# Mutating a nanobody against a GyrI-like protein

The starting design was a 112-residue nanobody (VHH) that could not be placed reliably on its target, a GyrI-like small molecule binding domain-containing protein. All structures and binding outcomes here were predicted computationally, and none was measured in an experiment.

Target sequence: MTYDFKKEQKQFYKPGKKPELIDVPKMTYIVVRGKGNPNVDDSEYKRTIQLLYGIAYTIKMSKKGTHKIKDYFDFVVPPLEGLWWQDGNNGVDYTHKEKFEFISMIRVPDFVTQDVLDWAIKEASEKKDSDFSKVKLITLEEGKCVQVMHVGAYDDEPATIEKMKEFAKQNGVVPDYSEKRSHHEIYLSDPRRTKIENLKTVIRIPVK

Starting nanobody: EVQLVESGGGLVQAGGSLRLSCVASGIDISGYAMAWYRQPPGNERDWVATIYPGADEYADSVKGRFTVSRDNAKNTLYLQMNSLEPEDTATYYCWDFEDDIWGQGTLVTVSS

Predicted starting complex, target first:
């Protein structure tokens, strides 16, 4: 039986279309940091995604090889996520995408330790003749957030964010952007293969 | 139950093109990694391409000639093969990483 975070922990991956409060516990991620406009060809962002999936599937597919990972269990590789910010901005400014900084991430099971990641980087780098050393392991406890399912184009997110801010105000909380608390997205759709009107993205904003 | 059915193979001249299909049932392939492999006559299965939810990868031997794609509405994985060479002759299989399920394969023969 394969563990699927989206099915076992639906509250974090399948919120409704109306904003809600949630407490996000500590989770383990593989991550790559980058900057720049994610929509340009040959972007740093597209390279970070390739690195993350390469490592995630190397760890998952260890089950078919000779390397044994302590406490391993088979899992469905969860959706791509991202933390997004722009220096000096409170939140994100969709009109200046070239100023984006980001941490792209994929959640992994807690059995993924630094030793596991080191092995996966070596294994993937050898097999694909490519440098995976930018992939890092972090734990992150986001805490109190407002989240919502956004359906549609990424450029329509400002309208959704305004609804999230209205909800926050009505519930006595305010956005809490800081160095460690950023605009967070979870991508449930592949934009290369999904009609724009059907794209599903969880938007999560830290609040206090 | 999960089933994968490949089609679109056949005989083609070197330099030609083919498009292979892999129709899935019993699983929604959107959001999962899927792959194409091939088995040349008398040889082991070789990896060809993988499509992840957000990225694609290709074996060096097919980069620039082959393109993997999927149509989520039809629950179908594709392999577009251009500039075919005799060395591409093989039985082509699609593979579901999550369930470890293979199709039965479709034969591609590339003549000189």
């Amino acid at each position: 039986m394969t563990y699927d975070f989206k099915k076992e922990q639906k509250q974090f991956y399948k919120p409704g279309k109306k904003p809600e409060l949630i407490d996000v516990p500590k989770m383990t991620y593989i991550v790559v940091r980058g900057k720049g406009n994610p929509n340009v060809d040959d972007s740093e962002y597209k390279r970070t995604i390739q690195l993350l999936y390469g490592i995630a599937y190397t760890i998952k597919m260890s089950k078919k090889g000779t390397h044994k990972i302590k406490d391993y269990f088979d899992f469905v590789v969860p959706p791509l996520e991202g933390l997004w910010w722009q220096d000096g901005n409170n939140g994100v400014d969709y009109t200046h995408k070239e100023k984006f900084e980001f941490i792209s991430m994929i959640r992994v099971p807690d059995f993924v330790t630094q030793d596991v990641l080191d092995w996966a980087i070596k294994e993937a780098s050898e097999k694909k003749d490519s440098d995976f050393s930018k992939v890092k392991l972090i734990t992150l406890e986001e805490g109190k957030c407002v989240q919502v399912m956004h359906v549609g184009a990424y450029d329509d997110e400002p309208a959704t964010i305004e609804k999230m801010k209205e909800f926050a105000k009505q519930n006595g909380v305010v956005p809490d952007y800081s160095e460690k608390r950023s605009h967070h997205e979870i991508y449930l759709s592949d934009p290369r293969r999904t009609k724009i009107e059907n794209l599903k993205t969880v938007i999560r904003i830290p609040v206090k | 139950e999960v089933q994968l059915v490949e089609s679109g193979g056949g005989l083609v001249q070197a330099g030609g093109s083919l498009r292979l299909s892999c129709v899935a049932s019993g699983i929604d392939i959107s959001g999962y990694a899927m792959a194409w492999y091939r088995q040349p006559p008398g040889n082991e299965r070789d990896w060809v391409a993988t499509i992840y939810p957000g990225a694609d990868e290709y074996a060096d031997s097919v980069k620039g000639r082959f393109t993997v794609s999927r149509d989520n509405a039809k629950n179908t994985l594709y392999l577009q093969m251009n500039s075919l060479e005799p060395e591409d002759t093989a039985t082509y299989y699609c593979w579901d990483f999550e369930d470890d399920i293979w199709g039965q394969g479709t034969l591609v023969t590339v003549s000189s």

Residues are numbered sequentially along each chain, not by an antibody scheme. Every mutation was made in the binder, and each design was compared with the baseline, the best design up to that point.

## 1. S30D

The first mutation replaced Ser30 in CDR1 with aspartate. Without a settled starting pose, the serine had no assignable contacts.

The design ranked higher and became the baseline. The nanobody now had a defined pose, yet Asp30 made no consistent contact with the target, so direct interactions did not explain the gain.

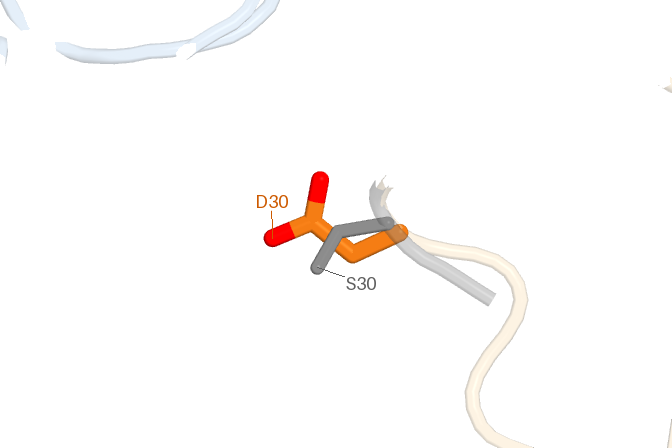
S30D, with no target residue near enough to draw; close-ups show the old side chain in gray, the new in orange and target residues in blue. Throughout, dashed lines are the polar contacts of just the one model drawn; a bond that most other predictions lack is treated as absent in the text.

## 2. A55G and D56T

Two CDR2 neighbors changed together. Ala55 had rested against target Ile49 and Gln50, while Asp56 had formed a salt bridge with target Arg192 and a hydrogen bond from its own backbone to Gln50.

The pair ranked far lower, leaving no reliable pose. Lost charge pairing or a more flexible loop could have been responsible.

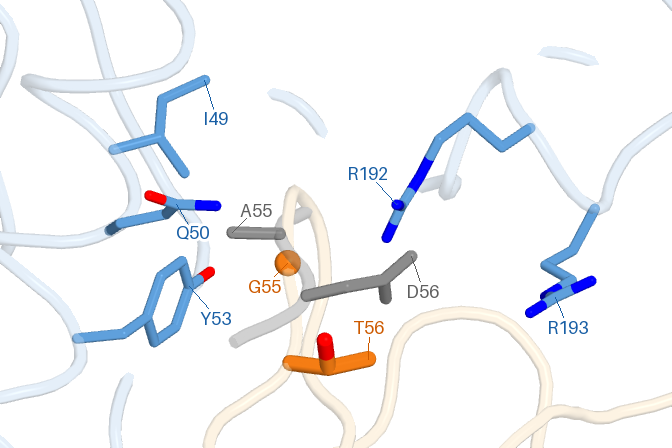
A55G and D56T beside target Ile49, Gln50, Tyr53, Arg192 and Arg193.

## 3. E57W

Tryptophan replaced Glu57 in CDR2, which had lain against target Lys128 and formed a salt bridge with it.

This design ranked lower. Trp57 touched target Gln50, Lys128, Ser130 and Phe132 and hydrogen-bonded to the Gln50 backbone. The wider contact apparently failed to repay the cost of losing the salt bridge and accommodating a large, rigid ring.

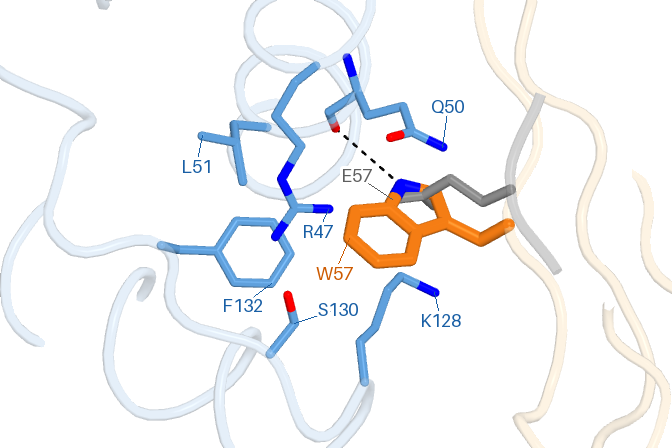
E57W among target Arg47, Gln50, Leu51, Lys128, Ser130 and Phe132.

## 4. D56W and E98L

Hydrophobic residues replaced two acids. Asp56 in CDR2 had engaged target Gln50 and Arg192. Glu98 in CDR3 had packed against and hydrogen-bonded to target Tyr57, while pairing with the charge of target Lys60.

The result ranked far lower and could not be placed with confidence. Neither replacement could reproduce a carboxylate's polar interactions, a plausible cause, though the two effects could not be separated.

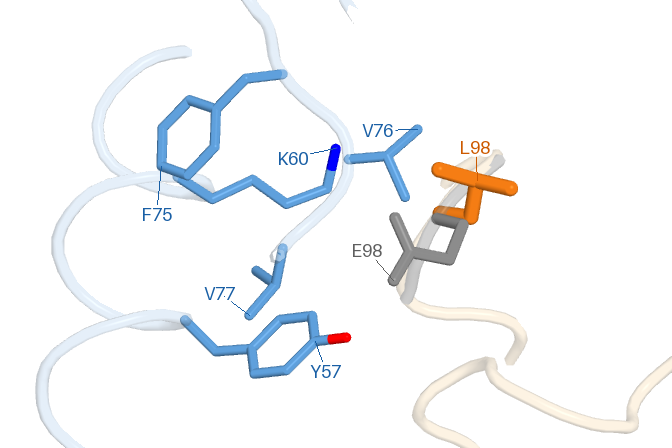
E98L, with the variant overlaid on the earlier design's pose, near target Tyr57, Lys60, Phe75, Val76 and Val77.

## 5. I51E and E98L

Here E98L was combined with glutamate in place of CDR2's Ile51, which had leaned on target Arg193. Glu98 had again been the partner of target Tyr57 and Lys60.

This combination also ranked far lower, with no dependable pose. Its recurrence cast suspicion on E98L, but that mutation was never tested alone.

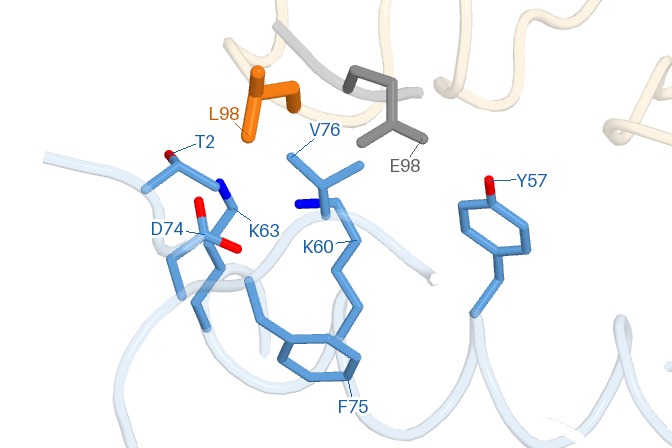
E98L with target Thr2, Tyr57, Lys60, Lys63, Asp74, Phe75 and Val76.

## 6. G54S

Serine was introduced at Gly54 in CDR2, which had only grazed target Ile49, Tyr53 and Arg192.

The ranking was essentially unchanged, and the baseline stood. Ser54 hydrogen-bonded to target Tyr53 through both backbone and side chain, and packed against it and Leu80. Elsewhere, target Tyr57 gained a hydrogen bond with the backbone of binder Ala33 but lost one with binder Glu98, which now lay near the like charge of target Asp74. Gains and losses may have canceled.

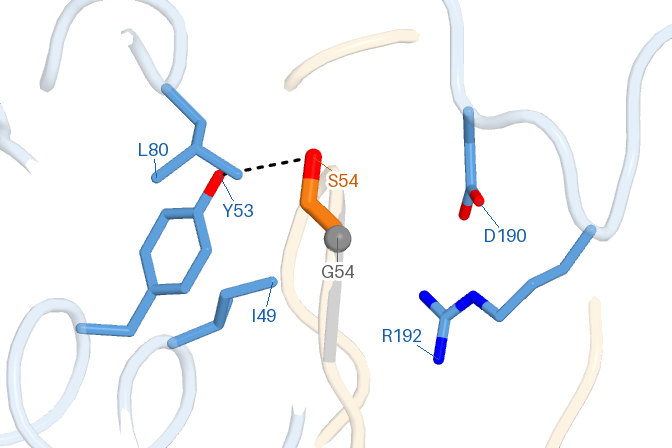
G54S near target Ile49, Tyr53, Leu80, Asp190 and Arg192.

## 7. G54Q and A55S

The lightly engaged Gly54 became glutamine, while Ala55, which had contacted target Ile49 and Gln50, became serine.

The design ranked about level with the baseline and was not kept. Gln54 lay against target Tyr53 and Leu80, with hydrogen bonds to Tyr53 and the Ser189 backbone. Ser55 touched target Tyr53 and bonded through its backbone to Arg192. These bonds perhaps only repaid the cost of removing polar groups from water.

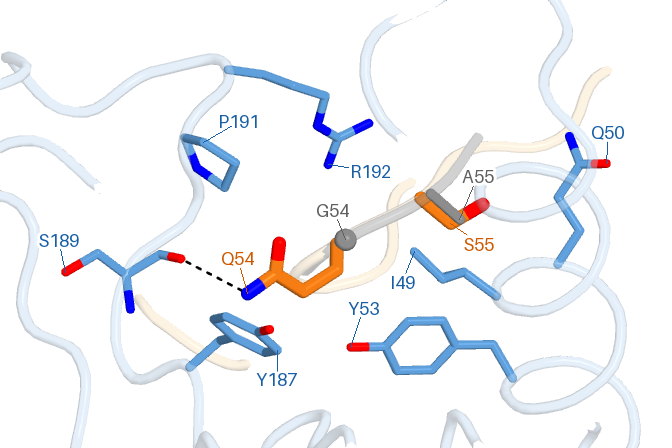
G54Q and A55S with target Ile49, Gln50, Tyr53, Tyr187, Ser189, Pro191 and Arg192.

## 8. G54F

Phenylalanine next took the place of Gly54, with its faint contacts to target Ile49, Tyr53 and Arg192.

The mutation ranked higher and was carried forward. Phe54 settled among target Tyr53, Leu80, Tyr187, Ser189, Asp190 and Pro191, although binder Glu98 lost its hydrogen bond to target Tyr57. The ring probably filled a partly hydrophobic pocket that glycine had left empty and the polar side chains had suited less well.

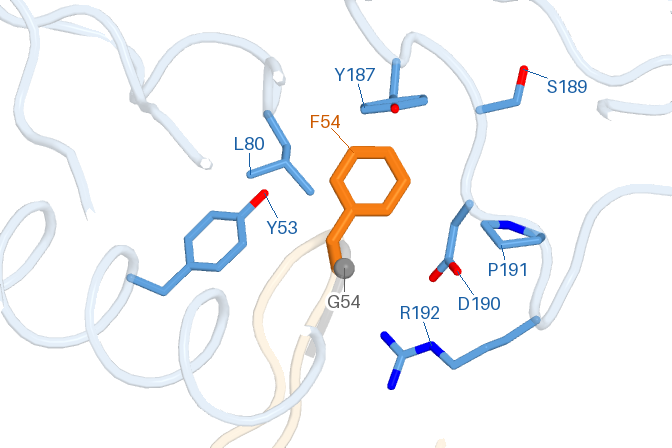
G54F amid target Tyr53, Leu80, Tyr187, Ser189, Asp190, Pro191 and Arg192.

## 9. Y52L and D56G

In CDR2, leucine replaced Tyr52 and glycine replaced Asp56. The tyrosine had packed against target Tyr53 and Tyr57, hydrogen-bonding to Lys128 and, through its backbone, to Arg192. The aspartate had held target Gln50 and Arg192.

Far lower in rank, this design had no trustworthy pose. Removing an aromatic ring and a salt bridge at once probably left the loop poorly anchored.

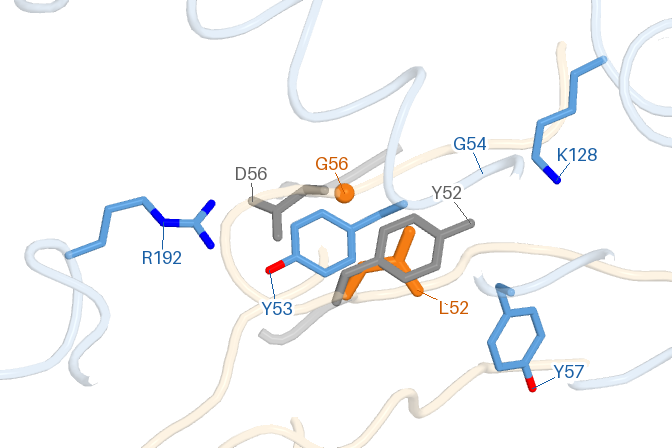
Y52L and D56G beside target Tyr53, Gly54, Tyr57, Lys128 and Arg192.

## 10. Y32D and E57M

Tyr32 in CDR1, which had just brushed target Tyr57, became aspartate. Glu57 in CDR2, the salt-bridge partner of target Lys128, became methionine.

Together they ranked higher, and both entered the baseline. Asp32 had no persistent contact, Met57 lay against target Gln50 and Phe132, and binder Tyr52 lost its hydrogen bond to target Lys128. Flexible methionine may have fitted this surface better than tryptophan had, but the gain could not be assigned to either mutation.

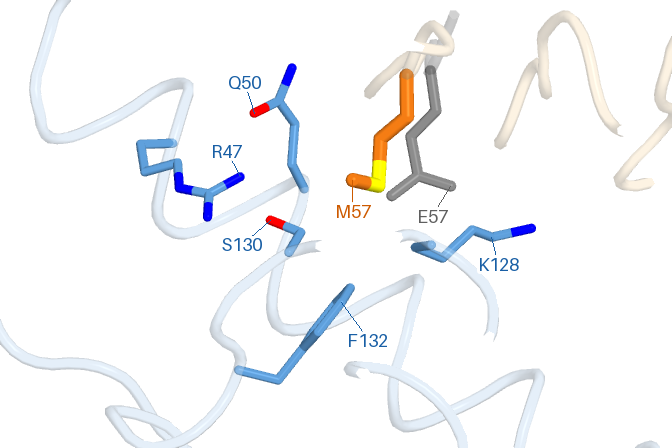
E57M near target Arg47, Gln50, Lys128, Ser130 and Phe132.

## 11. T50F and F97M

Phenylalanine replaced Thr50 in CDR2, which had scarcely reached target Lys128. Methionine replaced Phe97 in CDR3, which had rested on target Tyr57 and Met61.

The design ranked higher and took over as baseline. Phe50 packed against target Lys128, as did binder Met57, while Met97 kept the contact with target Tyr57. Binder Phe54 traded target Tyr53 for Ile49 and gained a backbone hydrogen bond to Asp190, while binder Pro53 lost one to target Arg192. Covering the lysine's hydrocarbon stem may have helped, although neither mutation was isolated.

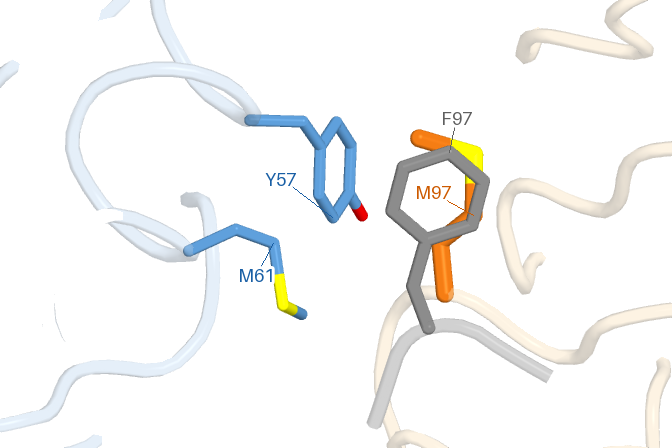
F97M beside target Tyr57 and Met61.

## 12. A33Y

Ala33 in CDR1, which had sat against target Tyr57, was enlarged to tyrosine.

This single mutation ranked far lower. Tyr33 reached target Tyr53, Tyr57 and Val77, but binder Glu98 no longer packed on target Tyr57. The ring probably crowded a spot where a small residue had let CDR3 approach.

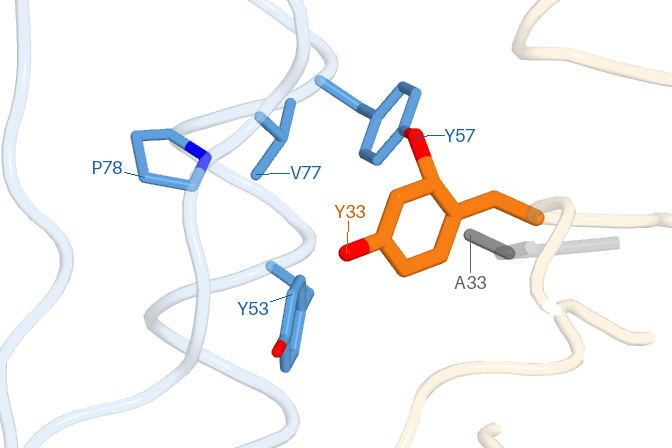
A33Y with target Tyr53, Tyr57, Val77 and Pro78.

## 13. F54V

Valine replaced CDR2's Phe54, which had contacted target Ile49, Leu80, Tyr187, Asp190 and Pro191, with a backbone hydrogen bond to Asp190.

The valine design ranked lower. Val54 touched target Tyr53, Leu80 and Asp190, and binder Pro53 regained its bond to target Arg192, but the packing against Ile49, Tyr187 and Pro191 was gone. The pocket appeared to reward reach as well as hydrophobicity.

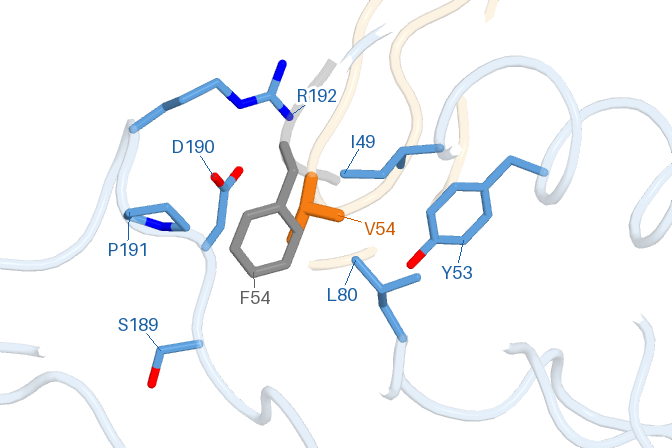
F54V among target Ile49, Tyr53, Leu80, Ser189, Asp190, Pro191 and Arg192.

## 14. A33I and E98W

Ala33 became isoleucine and Glu98 became tryptophan. Both had packed against target Tyr57. In this baseline, the glutamate had also touched target Val76, paired with Lys60 and hydrogen-bonded to Tyr57 and the Val77 backbone.

The design ranked far lower, and its placement became uncertain. Crowding around target Tyr57 and loss of the carboxylate were both plausible causes.

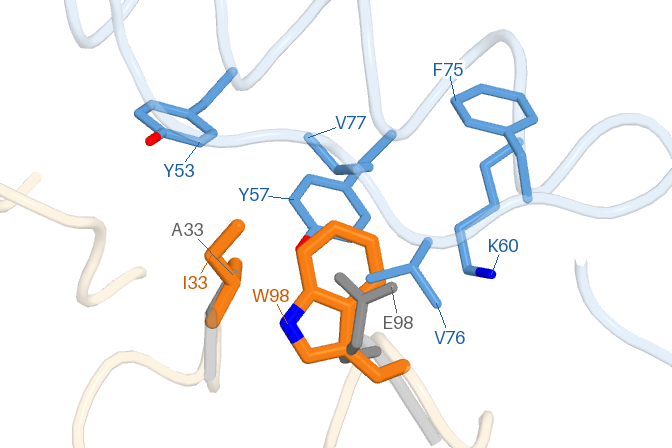
E98W and A33I, overlaid on the earlier design's pose, with target Tyr53, Tyr57, Lys60, Phe75, Val76 and Val77.

## 15. F50Y

This mutation added a hydroxyl to Phe50, the CDR2 ring that had lain against target Lys128.

The ranking hardly moved, so phenylalanine stayed. Tyr50 made the same contact, suggesting that either ring served and the hydroxyl added little.

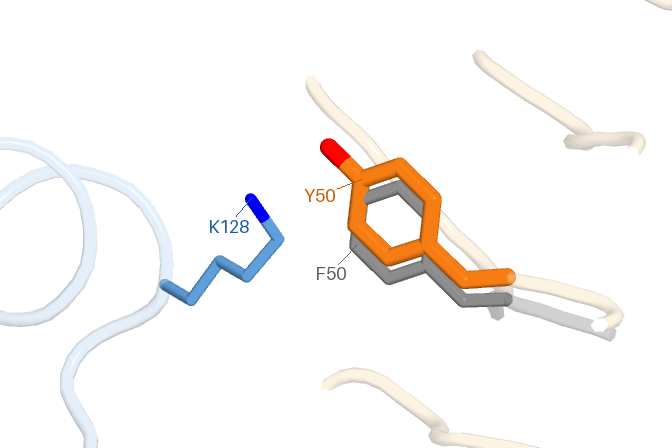
F50Y next to target Lys128.

## 16. Y52N

Asparagine replaced Tyr52 in CDR2, which by now had packed against target Gln50 and Tyr53 while its backbone bonded to Arg192.

The change ranked far lower. Asn52 kept only the target Tyr53 contact, and its neighbors shifted. Binder Phe50 left target Lys128 for Tyr53 and Tyr57, while binder Pro53 and Phe54 lost target Tyr53 and Ile49, respectively. The tyrosine had probably helped to organize the whole loop.

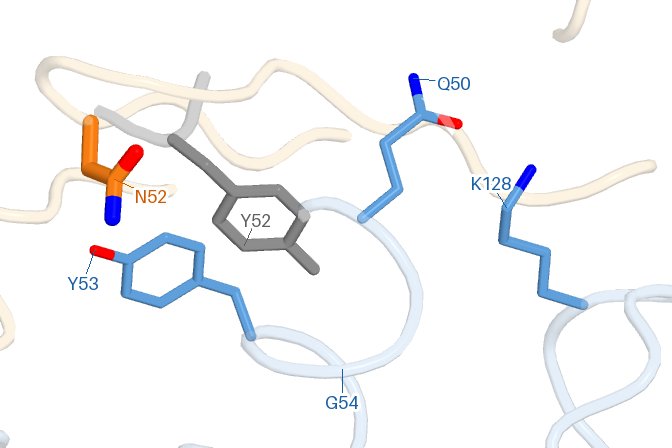
Y52N near target Gln50, Tyr53, Gly54 and Lys128.

## 17. M57D and M97Y

Met57 in CDR2, which had touched target Gln50 and Lys128, became aspartate. Met97 in CDR3, which had touched target Tyr57, became tyrosine.

Against the baseline, the pair ranked far lower. Tyr97 preserved its contact, but Asp57 only skimmed the methionine's partners. Binder Phe54 lost target Ile49 and its bond to Asp190, although binder Tyr52 regained its bond to target Lys128. Aspartate may have been too short and polar here, though the tyrosine could also have contributed.

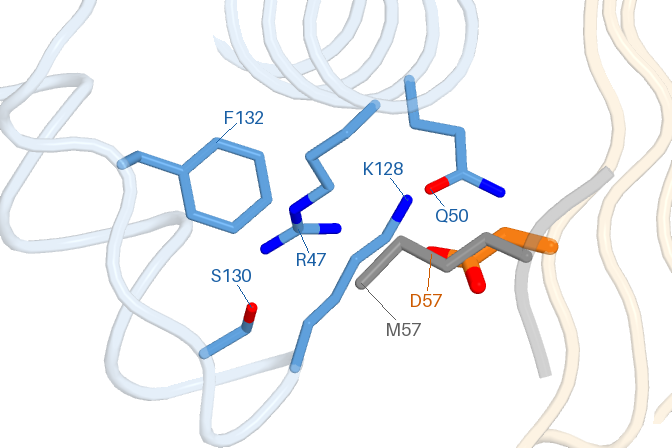
M57D with target Arg47, Gln50, Lys128, Ser130 and Phe132.

## 18. I51V and E98D

Two side chains were each shortened by one carbon. Ile51 in CDR2 had made only glancing contact with target Arg193, while Glu98 in CDR3 had engaged target Tyr57, Lys60, Val76 and Val77.

The design ranked higher, and both mutations were kept. Val51 remained at the fringe of target Arg193. Asp98 retained the packing and hydrogen bond with target Tyr57 but gave up the other contacts, including the salt bridge. A shorter acid might cost less to immobilize, but the contacts did not explain the gain or identify its source.

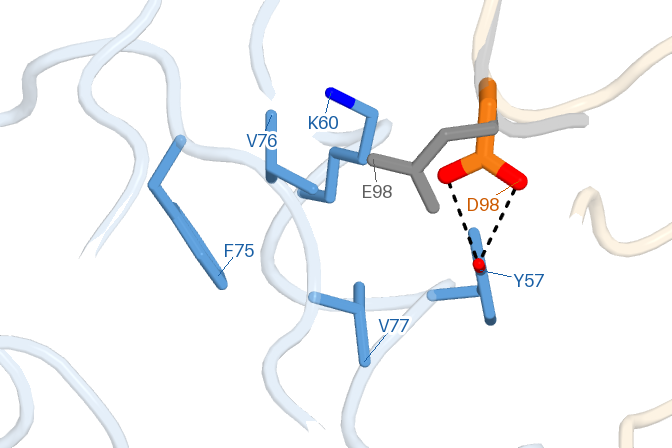
E98D beside target Tyr57, Lys60, Phe75, Val76 and Val77.

## The final design

Design 18 was the best overall, ranking far higher than the start and having a confidently predicted interface. It carried S30D, Y32D, T50F, I51V, G54F, E57M, F97M and E98D.

Final sequence: EVQLVESGGGLVQAGGSLRLSCVASGIDIDGDAMAWYRQPPGNERDWVAFVYPFADMYADSVKGRFTVSRDNAKNTLYLQMNSLEPEDTATYYCWDMDDDIWGQGTLVTVSS

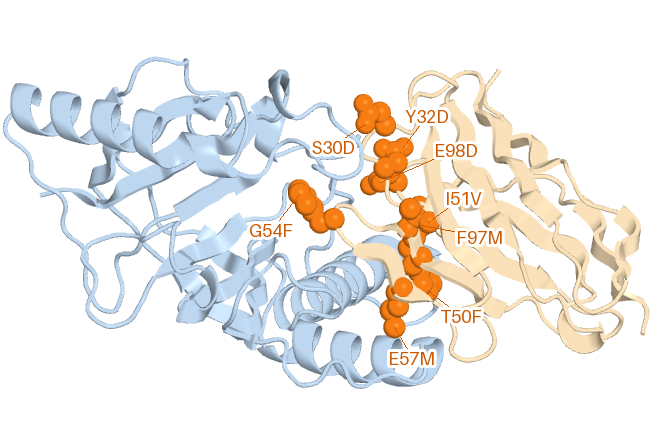
The final complex, with the target pale blue, the binder pale orange and side chains that differ from the start as orange spheres.

## What the target wants from a binder

The predictions favored an interface centered on CDR2. The clearest evidence, from single mutations, supported binder Tyr52 against target Tyr53 and binder Phe54 in the pocket lined by target Leu80, Tyr187 and Pro191. Paired mutations suggested an aromatic ring at binder position 50 against target Lys128, aspartate at 56 facing target Arg192 and Arg193, and flexible, nonpolar methionine at 57. Aspartate at 30 helped without a steady contact.

Around target Tyr57, the favored binder had a small alanine at 33, methionine at 97 and an acid at 98. Binder Trp47 also met target Lys128, and binder Trp95 and Asp100 covered the patch at target Met61 and Lys64, but these positions were never varied.

The predictions disfavored bulk at binder position 33, loss of the ring at 52 or 54, and tryptophan at 57. Designs that removed the acid at 56 or 98, or put aspartate at 57, ranked far lower, though always with a second mutation. Overall, a side chain's fit to its site appeared to matter more for predicted binding than how much of the target it touched.